Target: Penicillin-binding protein, in the form of this sequence: MTLRRAPLLTLLLALGTMPAQARVRLGDALPAHPWVSPGREVIVVYSHDCGDLGELWRAILDSGLPVRAVNAEDIPAPAPSGVNVWRGADATTFARSLRVGTYPAVILAQGGRILNAWEGTFRGDLGLADLDGPATP
Starting nanobody, the first baseline, with residues numbered sequentially along the chain: QVQLVESGGGLVQAGGSLRLSCAASRSIFSFVYMGWYRQAPGKQRELVADIFSDGATNYADSVKGRFTIARDNAKNTAYLQMNSLKPEDTAVYYCNAIRLTRGAPDLWGQGTQVTVSS

Backbone model:
């Protein structure tokens, strides 16, 4: 066994260790979707395998921003009343095109462009934009 | 801790011009988005103009053709050139920025007053 083969094998193993699943890319356009995106909006991408999302839903709905719910799999999962849920093959394609690594995912978008993203378990306020802002003097 | 600092506000007569600047207190950050919002007394804050890191811009209809947004990515600074000012443009102008870092909180400046006298 030559020293050259050991370094090359180690290098190949390092090169063979693919990066972790690709993550939502900030600044990109949202994938094709069935709603109009004129301003700031929150997109929730979730699945039937998510646990209790009550705190997440409350935080998102309290933001006062338009909410877009995307069921990433073609298996029904609960959402609050009054929230329109997009489900089906096209919704699954949307979720996969975002390259979400962990459900649930929350996407903040402006004019159909991705500003921010959170993935996984949530415990309270996401710090979403408040268009009323701080109190004025 | 990163703060946004607005400058360039003040009193101007109708038809005049002002240039607002918004800079991060620590210049090492990159922003995916920078935007100018304004709020007049008793009104909700409204978008005036915004710009993405690739240079794409949007404007409120009320300011199109009069206001121009630009950014200097090297300085992480946004500029709002406001021409042909009207009394209706009187408001506190706020800078908003979102870092090119997933999960980072929104940044808002403290605001700068623009007053347009007739």
């Amino acid at each position: 066994m030559t020293l050259r083969r050991a370094p090359l094998l180690t290098l190949l193993l390092a090169l063979g260790t693919m990066p972790a699943q690709a993550r939502v890319r900030l600044g990109d356009a949202l994938p094709a979707h069935p709603w109009v995106s004129p301003g700031r909006e929150v997109i929730v991408v979730y699945s039937h395998d998510c646990g209790d999302l009550g705190e997440l839903w409350r935080a998102i709905l309290d933001s006062g921003l338009p909410v877009r719910a995307v069921n990433a799999e073609d298996i029904p999962a609960p959402a609050p009343s009054g929230v329109n849920v997009w489900r089906g093959a096209d919704a699954t394609t949307f979720a996969r095109s975002l390259r979400v690594g962990t459900y649930p995912a929350v996407i903040l978008a402006q004019g159909g462009r991705i500003l921010n993203a959170w993935e996984g378990t949530f415990r309270g306020d996401l710090g979403l934009a408040d268009l009323d802002g701080p109190a004025t003097p | 801790q990163v703060q946004l600092v607005e400058s360039g506000g003040g009193l101007v007569q109708a038809g005049g011009s002002l240039r607002l600047s918004c800079a991060a207190s620590r210049s090492i950050f990159s922003f995916v988005y920078m935007g100018w919002y304004r709020q007049a007394p008793g009104k909700q804050r409204e978008l005036v103009a915004d710009i993405f890191s690739d240079g794409a811009t949007n404007y409120a209809d009320s300011v199109k053709g009069r206001f121009t947004i630009a950014r200097d990515n090297a300085k992480n600074t946004a500029y709002l050139q406001m021409n042909s000012l009207k009394p209706e443009d009187t408001a506190v102008y706020y800078c908003n920025a979102i870092r090119l870092t997933r999960g980072a909180p929104d940044l808002w400046g403290q605001g700068t007053q623009v007053t347009v006298s007739s």

The structures and binding effects described here are all computed, by scoring interfaces that a model generated, and none has been measured.

## Variant 1: F52D

The substitution F52D replaces a CDR2 aromatic with an acid. Predicted binding is far weaker, so the starting design remains the baseline. In that baseline, F52 lies against R113 and L115 of the target. With D52 the model no longer settles on a trustworthy placement, so no new contacts can be described. A likely reason is that a small, charged side chain cannot replace the broad nonpolar surface that phenylalanine offers L115.

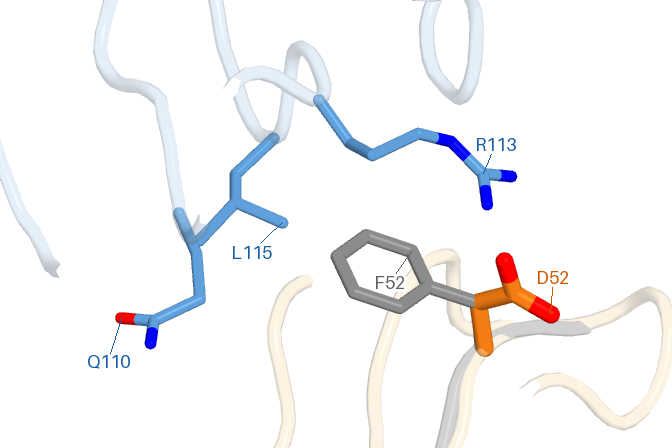
F52D modelled on the earlier design's pose, with the old side chain in gray, the new one in orange and target residues Q110, R113 and L115 in blue. Each close-up shows one of several predicted models, with close polar atoms joined by dashes; the description keeps to bonds found in a majority of the models.

## Variant 2: D50H/F52R/G103L/D106S

This variant changes two CDR2 residues, D50H and F52R, and two CDR3 residues, G103L and D106S. It comes out far behind in the prediction, and the baseline is unchanged. Before the change, D50 only grazes Q110, F52 covers R113 and L115, G103 makes backbone hydrogen bonds to N116 and A117, and D106 forms a salt bridge with R40 while touching A129. None of the replacements has a reliable modelled position. F52R places a positive charge by the target's R113, and D106S removes the negative partner of R40; either could contribute, but the four effects cannot be separated.

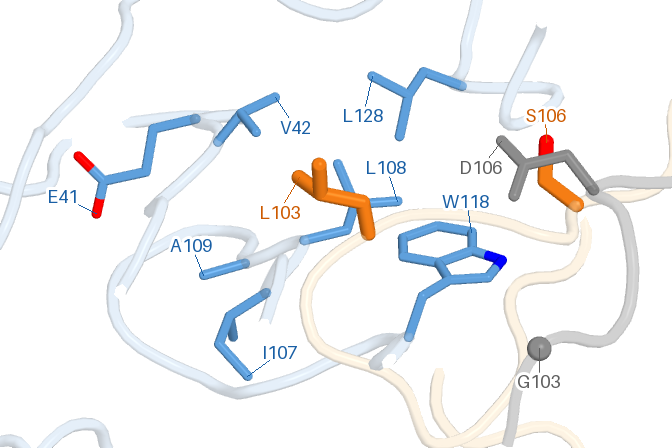
G103L and D106S modelled on the earlier design's pose, with target residues E41, V42, I107, L108, A109, W118 and L128.

## Variant 3: R102M

R102M swaps a basic CDR3 side chain for an uncharged, flexible one. The calculation ranks it about level with the baseline, which stays in place. R102 pairs with the target's E119 and touches L26, but it also sits near R23, another positive charge. M102 gives up the salt bridge and rests on A117 and E119 instead. Losing an attraction and a repulsion together may explain the near-even result. Elsewhere, the side chains of R45 and W108 gain hydrogen bonds to the backbone of the target's D132 and D130, and Y94 now touches P134.

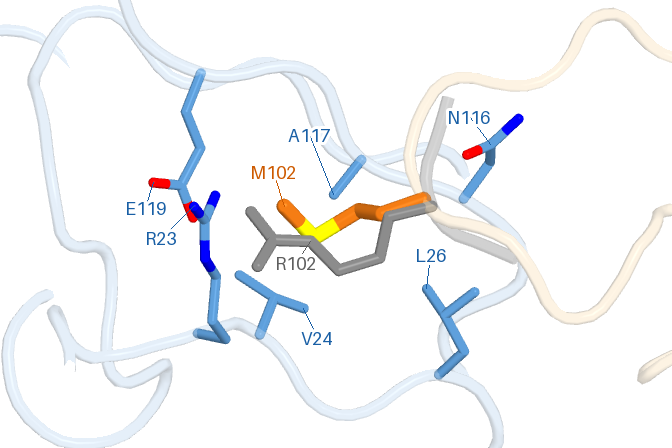
R102M, with target residues R23, V24, L26, N116, A117 and E119.

## Variant 4: F52S

F52S puts a small polar side chain in the middle of CDR2. It is strongly disfavored by the calculation, and the baseline holds. The contacts at stake are again those of F52 with the target's R113 and L115, and S52 has no dependable modelled pose. Serine carries no charge, so charge alone need not be the problem here; the loss of a large nonpolar side chain is the simpler inference.

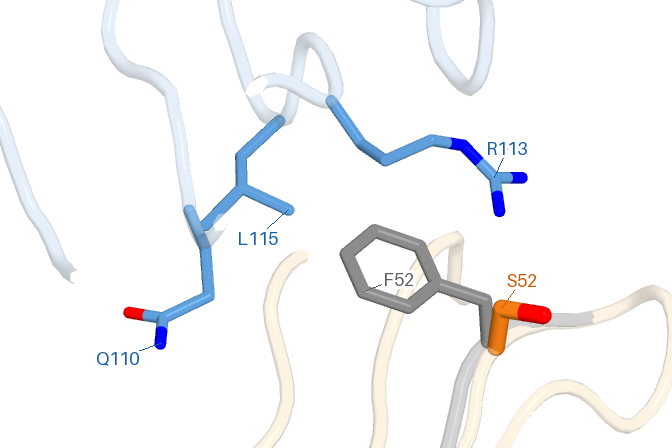
F52S modelled on the earlier design's pose, with target residues Q110, R113 and L115.

## Variant 5: Y33M/L100Y/G103T/D106T

Here Y33M alters CDR1, while L100Y, G103T and D106T alter CDR3. The variant ranks far lower than the baseline, which is kept. Y33 covers Q110 and L115, but M33 only grazes Q110. Y100 has a looser hold on L26 than L100 does, and T103 loses the backbone hydrogen bonds to N116 and A117. T106 finds new contacts with D130 and L131 but gives up the salt bridge to R40. The hydrogen bonds from N96 to R40 and from the backbone of A104 to N116 also vanish. R45 and W108 pick up contacts around L131 and D132, evidently too little to compensate. Neutral T106 cannot pair with R40 as an acid does, though its share of the loss is unknown.

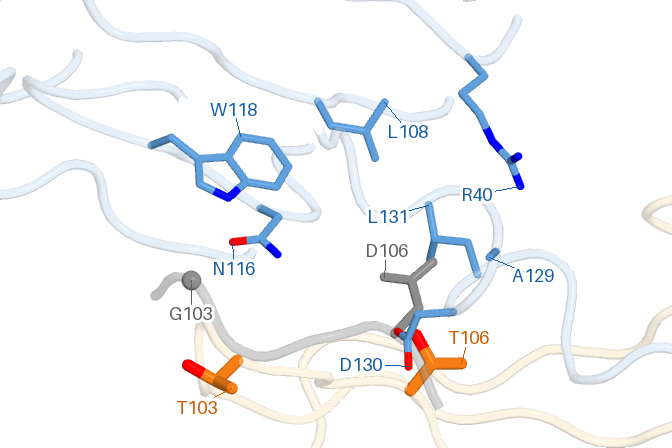
D106T and G103T, with target residues R40, L108, N116, W118, A129, D130 and L131.

## Variant 6: Y33S/N96R/G103T/A104S

Y33S shortens a CDR1 aromatic, and N96R, G103T and A104S change CDR3. Predicted binding is much weaker, and the baseline does not move. In the baseline, Y33 touches Q110 and L115, N96 hydrogen-bonds to R40, and the backbones of G103 and A104 bond to N116, with G103 also reaching A117. No confident arrangement emerges for the replacements. N96R sets a positive charge close to the target's R40, a plausible source of repulsion, but the combination hides how much each substitution matters.

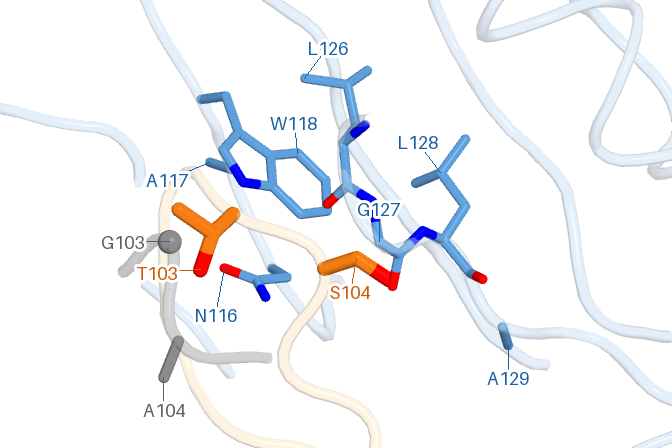
G103T and A104S modelled on the earlier design's pose, with target residues N116, A117, W118, L126, G127, L128 and A129.

## Variant 7: Y33D/F52L/D54Y/R102Y

This variant joins Y33D in CDR1, F52L and D54Y in CDR2, and R102Y in CDR3. It falls far behind the baseline in the prediction and is not carried forward. The original residues include two charge pairs, D54 with R113 and R102 with E119, alongside the Y33 and F52 contacts around L115. The model cannot place the new side chains with confidence. Since D54Y and R102Y each remove a charge that has an opposite partner on the target, lost electrostatic attraction may be part of the story.

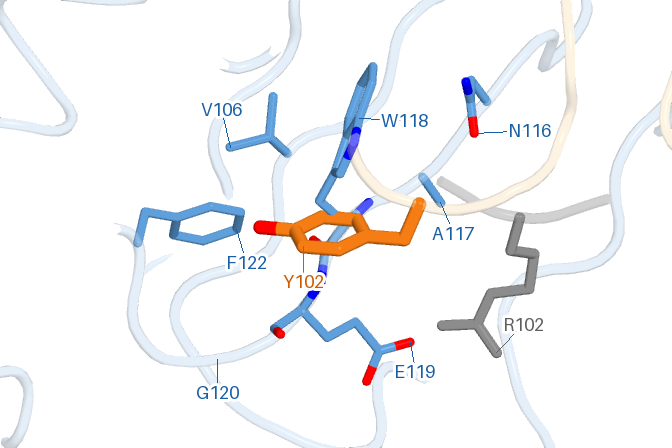
R102Y modelled on the earlier design's pose, with target residues V106, N116, A117, W118, E119, G120 and F122.

## Variant 8: L100S

L100S trades a greasy CDR3 side chain for a small polar one. The prediction hardly changes, and the baseline stays. L100 rests on the target's L26, whereas S100 only brushes it. Meanwhile, R45 gains a side-chain hydrogen bond to the backbone of D132, Y94 touches P134, and I98 reaches N116. These gains may offset the weaker nonpolar contact at L26.

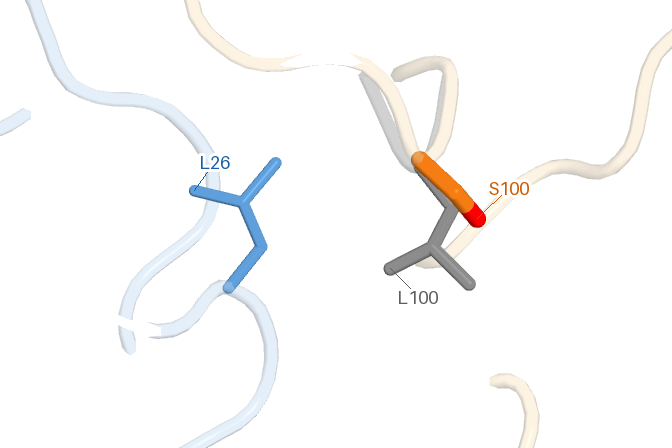
L100S, with target residue L26.

## Variant 9: Y33F/N96Q/I98L/A104Y

Y33F removes only a hydroxyl in CDR1; N96Q, I98L and A104Y fall in CDR3. The calculation places this variant far below the baseline, which remains. The positions involved supply contacts to Q110 and L115 (Y33), R40 (N96), L115 again (I98) and N116 (the backbone of A104). None of the new side chains is placed reliably. A104Y is the largest change in size and might crowd the interface, but the contacts do not show which substitution is responsible.

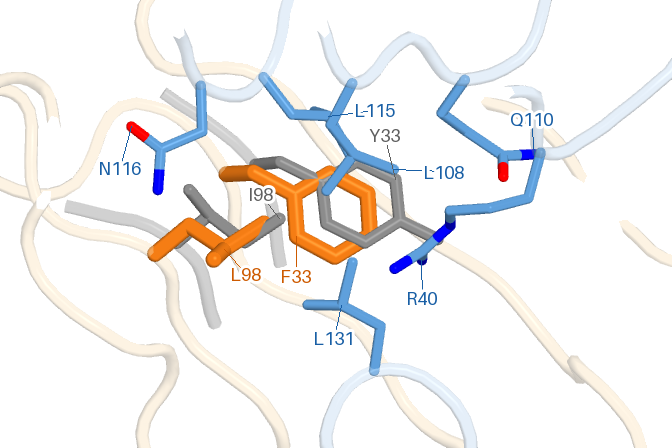
Y33F and I98L, with target residues R40, L108, Q110, L115, N116 and L131.

## Variant 10: D106E

D106E lengthens an acidic CDR3 side chain without changing its charge. Predicted binding is stronger, and this variant becomes the new baseline. D106 forms a salt bridge with the target's R40 and touches A129. E106 keeps the salt bridge, and its side chain adds a hydrogen bond to the backbone of A129. The longer acid probably serves both partners better.

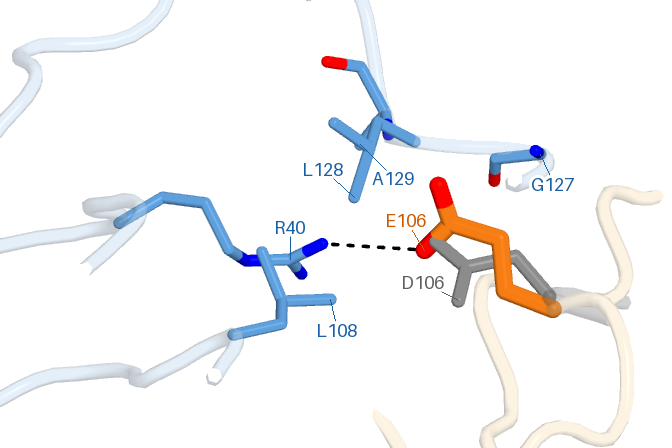
D106E, with target residues R40, L108, G127, L128 and A129.

## Variant 11: Y33V/F52L/D54T/R102L

Built on the E106 baseline, this variant carries Y33V, F52L, D54T and R102L. It ranks far lower, so the baseline is retained. Y33 and F52 provide aromatic contacts around L115, D54 pairs with R113, and R102 now hydrogen-bonds to the backbone of V24 while touching R23 and L26. The replacements have no confident pose. All four are uncharged and none is aromatic, so the set loses both ring surface and charge pairing, a reasonable but unseparated explanation.

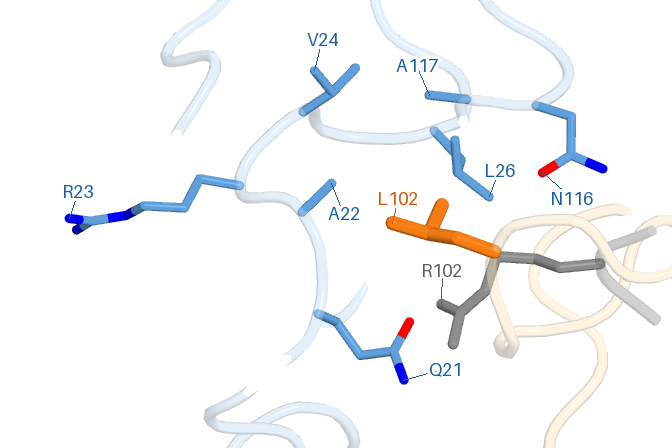
R102L, with target residues Q21, A22, R23, V24, L26, N116 and A117.

## Variant 12: T101F

T101F introduces an aromatic ring in CDR3. It is neither favored nor disfavored to any real degree, and the baseline stands. T101 sits at the margin of L26 and N116, and F101 does the same. The ring apparently finds little target surface to cover, which fits the flat result. The only other gain is a contact between R45 and P134.

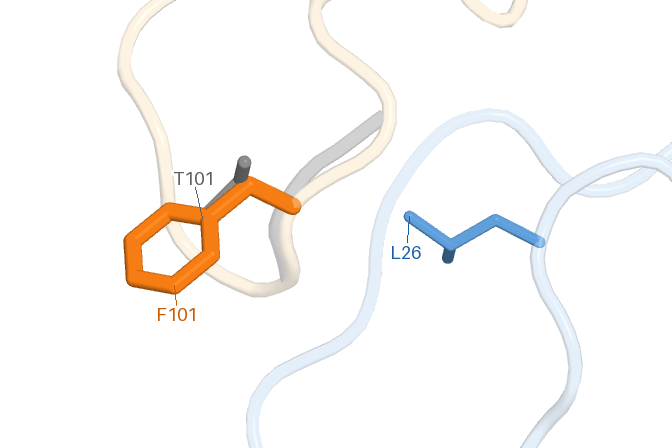
T101F, with target residue L26.

## Variant 13: Y33F/F52L/I98L/R99V

This variant combines Y33F in CDR1, F52L in CDR2, and I98L and R99V in CDR3. Predicted binding drops sharply, and the baseline is kept. Y33, F52 and I98 all touch the target's L115, while R99 only skims L26 and L115. No replacement is modelled with confidence. Every substitution is nonpolar, so greasiness alone does not seem to be enough; the fit around L115 may matter too, though the contacts cannot confirm it.

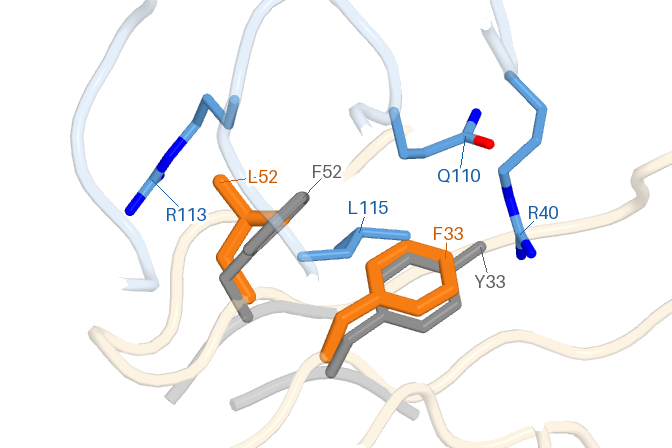
F52L and Y33F modelled on the earlier design's pose, with target residues R40, Q110, R113 and L115.

## Variant 14: Y33R

Y33R replaces the CDR1 tyrosine with a long, positively charged side chain. The variant comes out far behind in the prediction, leaving the baseline as it was. Y33 lies against Q110 and L115, and R33 has no trustworthy pose. A charged side chain is a poor match for nonpolar L115, which probably accounts for at least part of the loss.

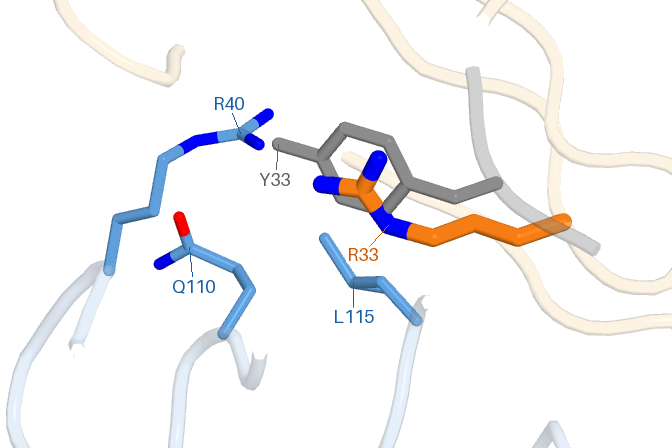
Y33R, with target residues R40, Q110 and L115.

## Variant 15: R99M

R99M removes a positive charge from CDR3. Predicted binding is essentially unchanged, and so is the baseline. R99 makes only marginal contact with L26 and L115, and M99 does likewise. With so little touching the target at this position, a muted response is unsurprising.

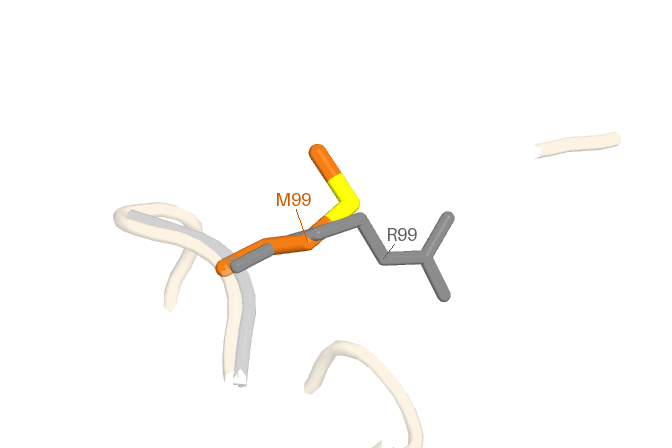
R99M, with no target residue close enough to be drawn.

## Variant 16: F29D/L100M/T101E/G103T

F29D lies in CDR1, and L100M, T101E and G103T lie in CDR3. Together they are favored by the calculation, and the variant becomes the baseline. Residue 29 has no steady target contact before or after. M100 still covers L26, and E101 remains at the edge of L26 and N116. T103 keeps the backbone hydrogen bond to N116 and gains contact with W118, although the backbone pairing with A117 is no longer seen. R45 also touches P134. The added W118 contact may help, but the gain belongs to the set, not to any one substitution.

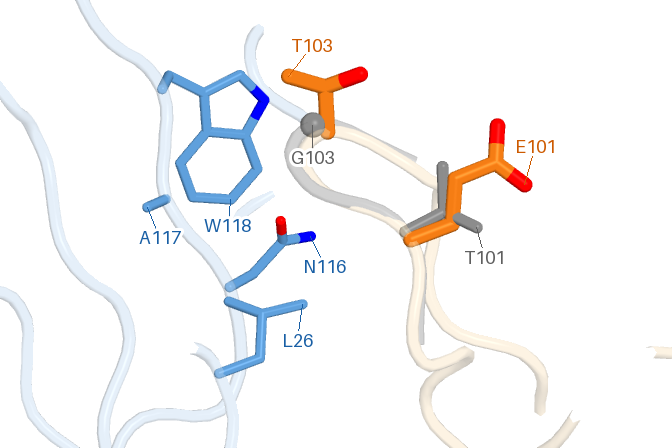
G103T and T101E, with target residues L26, N116, A117 and W118.

The last variant is the best design overall. It differs from the start by F29D, L100M, T101E, G103T and D106E, and its predicted binding is far stronger than the start's. Its modelled interface is only moderately confident, and whether it truly binds is unknown.

Final design: QVQLVESGGGLVQAGGSLRLSCAASRSIDSFVYMGWYRQAPGKQRELVADIFSDGATNYADSVKGRFTIARDNAKNTAYLQMNSLKPEDTAVYYCNAIRMERTAPELWGQGTQVTVSS

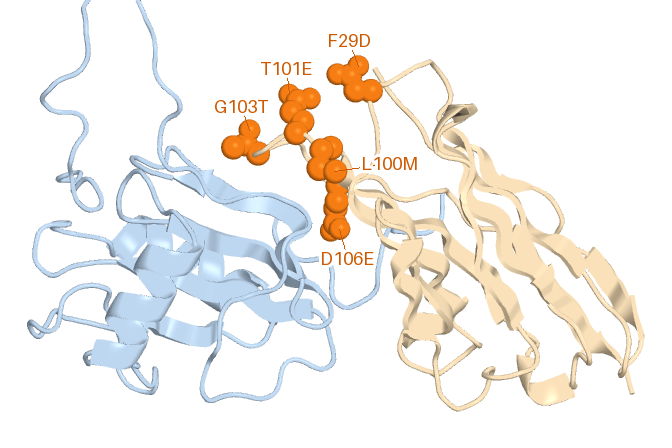
The whole final complex, with the target in pale blue, the binder in pale orange and the side chains that differ from the start as orange spheres.

## What this target wants from a binder

The predictions favor aromatic side chains at binder positions 33 and 52, next to the target's L115. At 52, aspartate and serine each fail alone, and leucine appears only in combinations that fail. At 33, arginine fails alone; even the mild change to phenylalanine occurs only in failing sets, so its own effect is unknown. Polar or charged replacements at these two positions are best avoided.

An acid at 106 suits the target's R40, and glutamate is predicted to serve better than aspartate. Serine and threonine there appear only in losing combinations. D54 offers a similar match to R113, and N96 a hydrogen bond to R40; both are sensible to keep, though neither was tested alone.

The edge of CDR3 is more forgiving. R102 can pair with E119, yet methionine does about as well in the prediction. Position 100 tolerates serine, 101 tolerates phenylalanine, and 99 tolerates methionine, all with little change. At 103, threonine appears in both losing and winning sets, so its value seems to depend on its companions. The backbone hydrogen bonds from 103 and 104 to N116 are present in the best design and look worth preserving.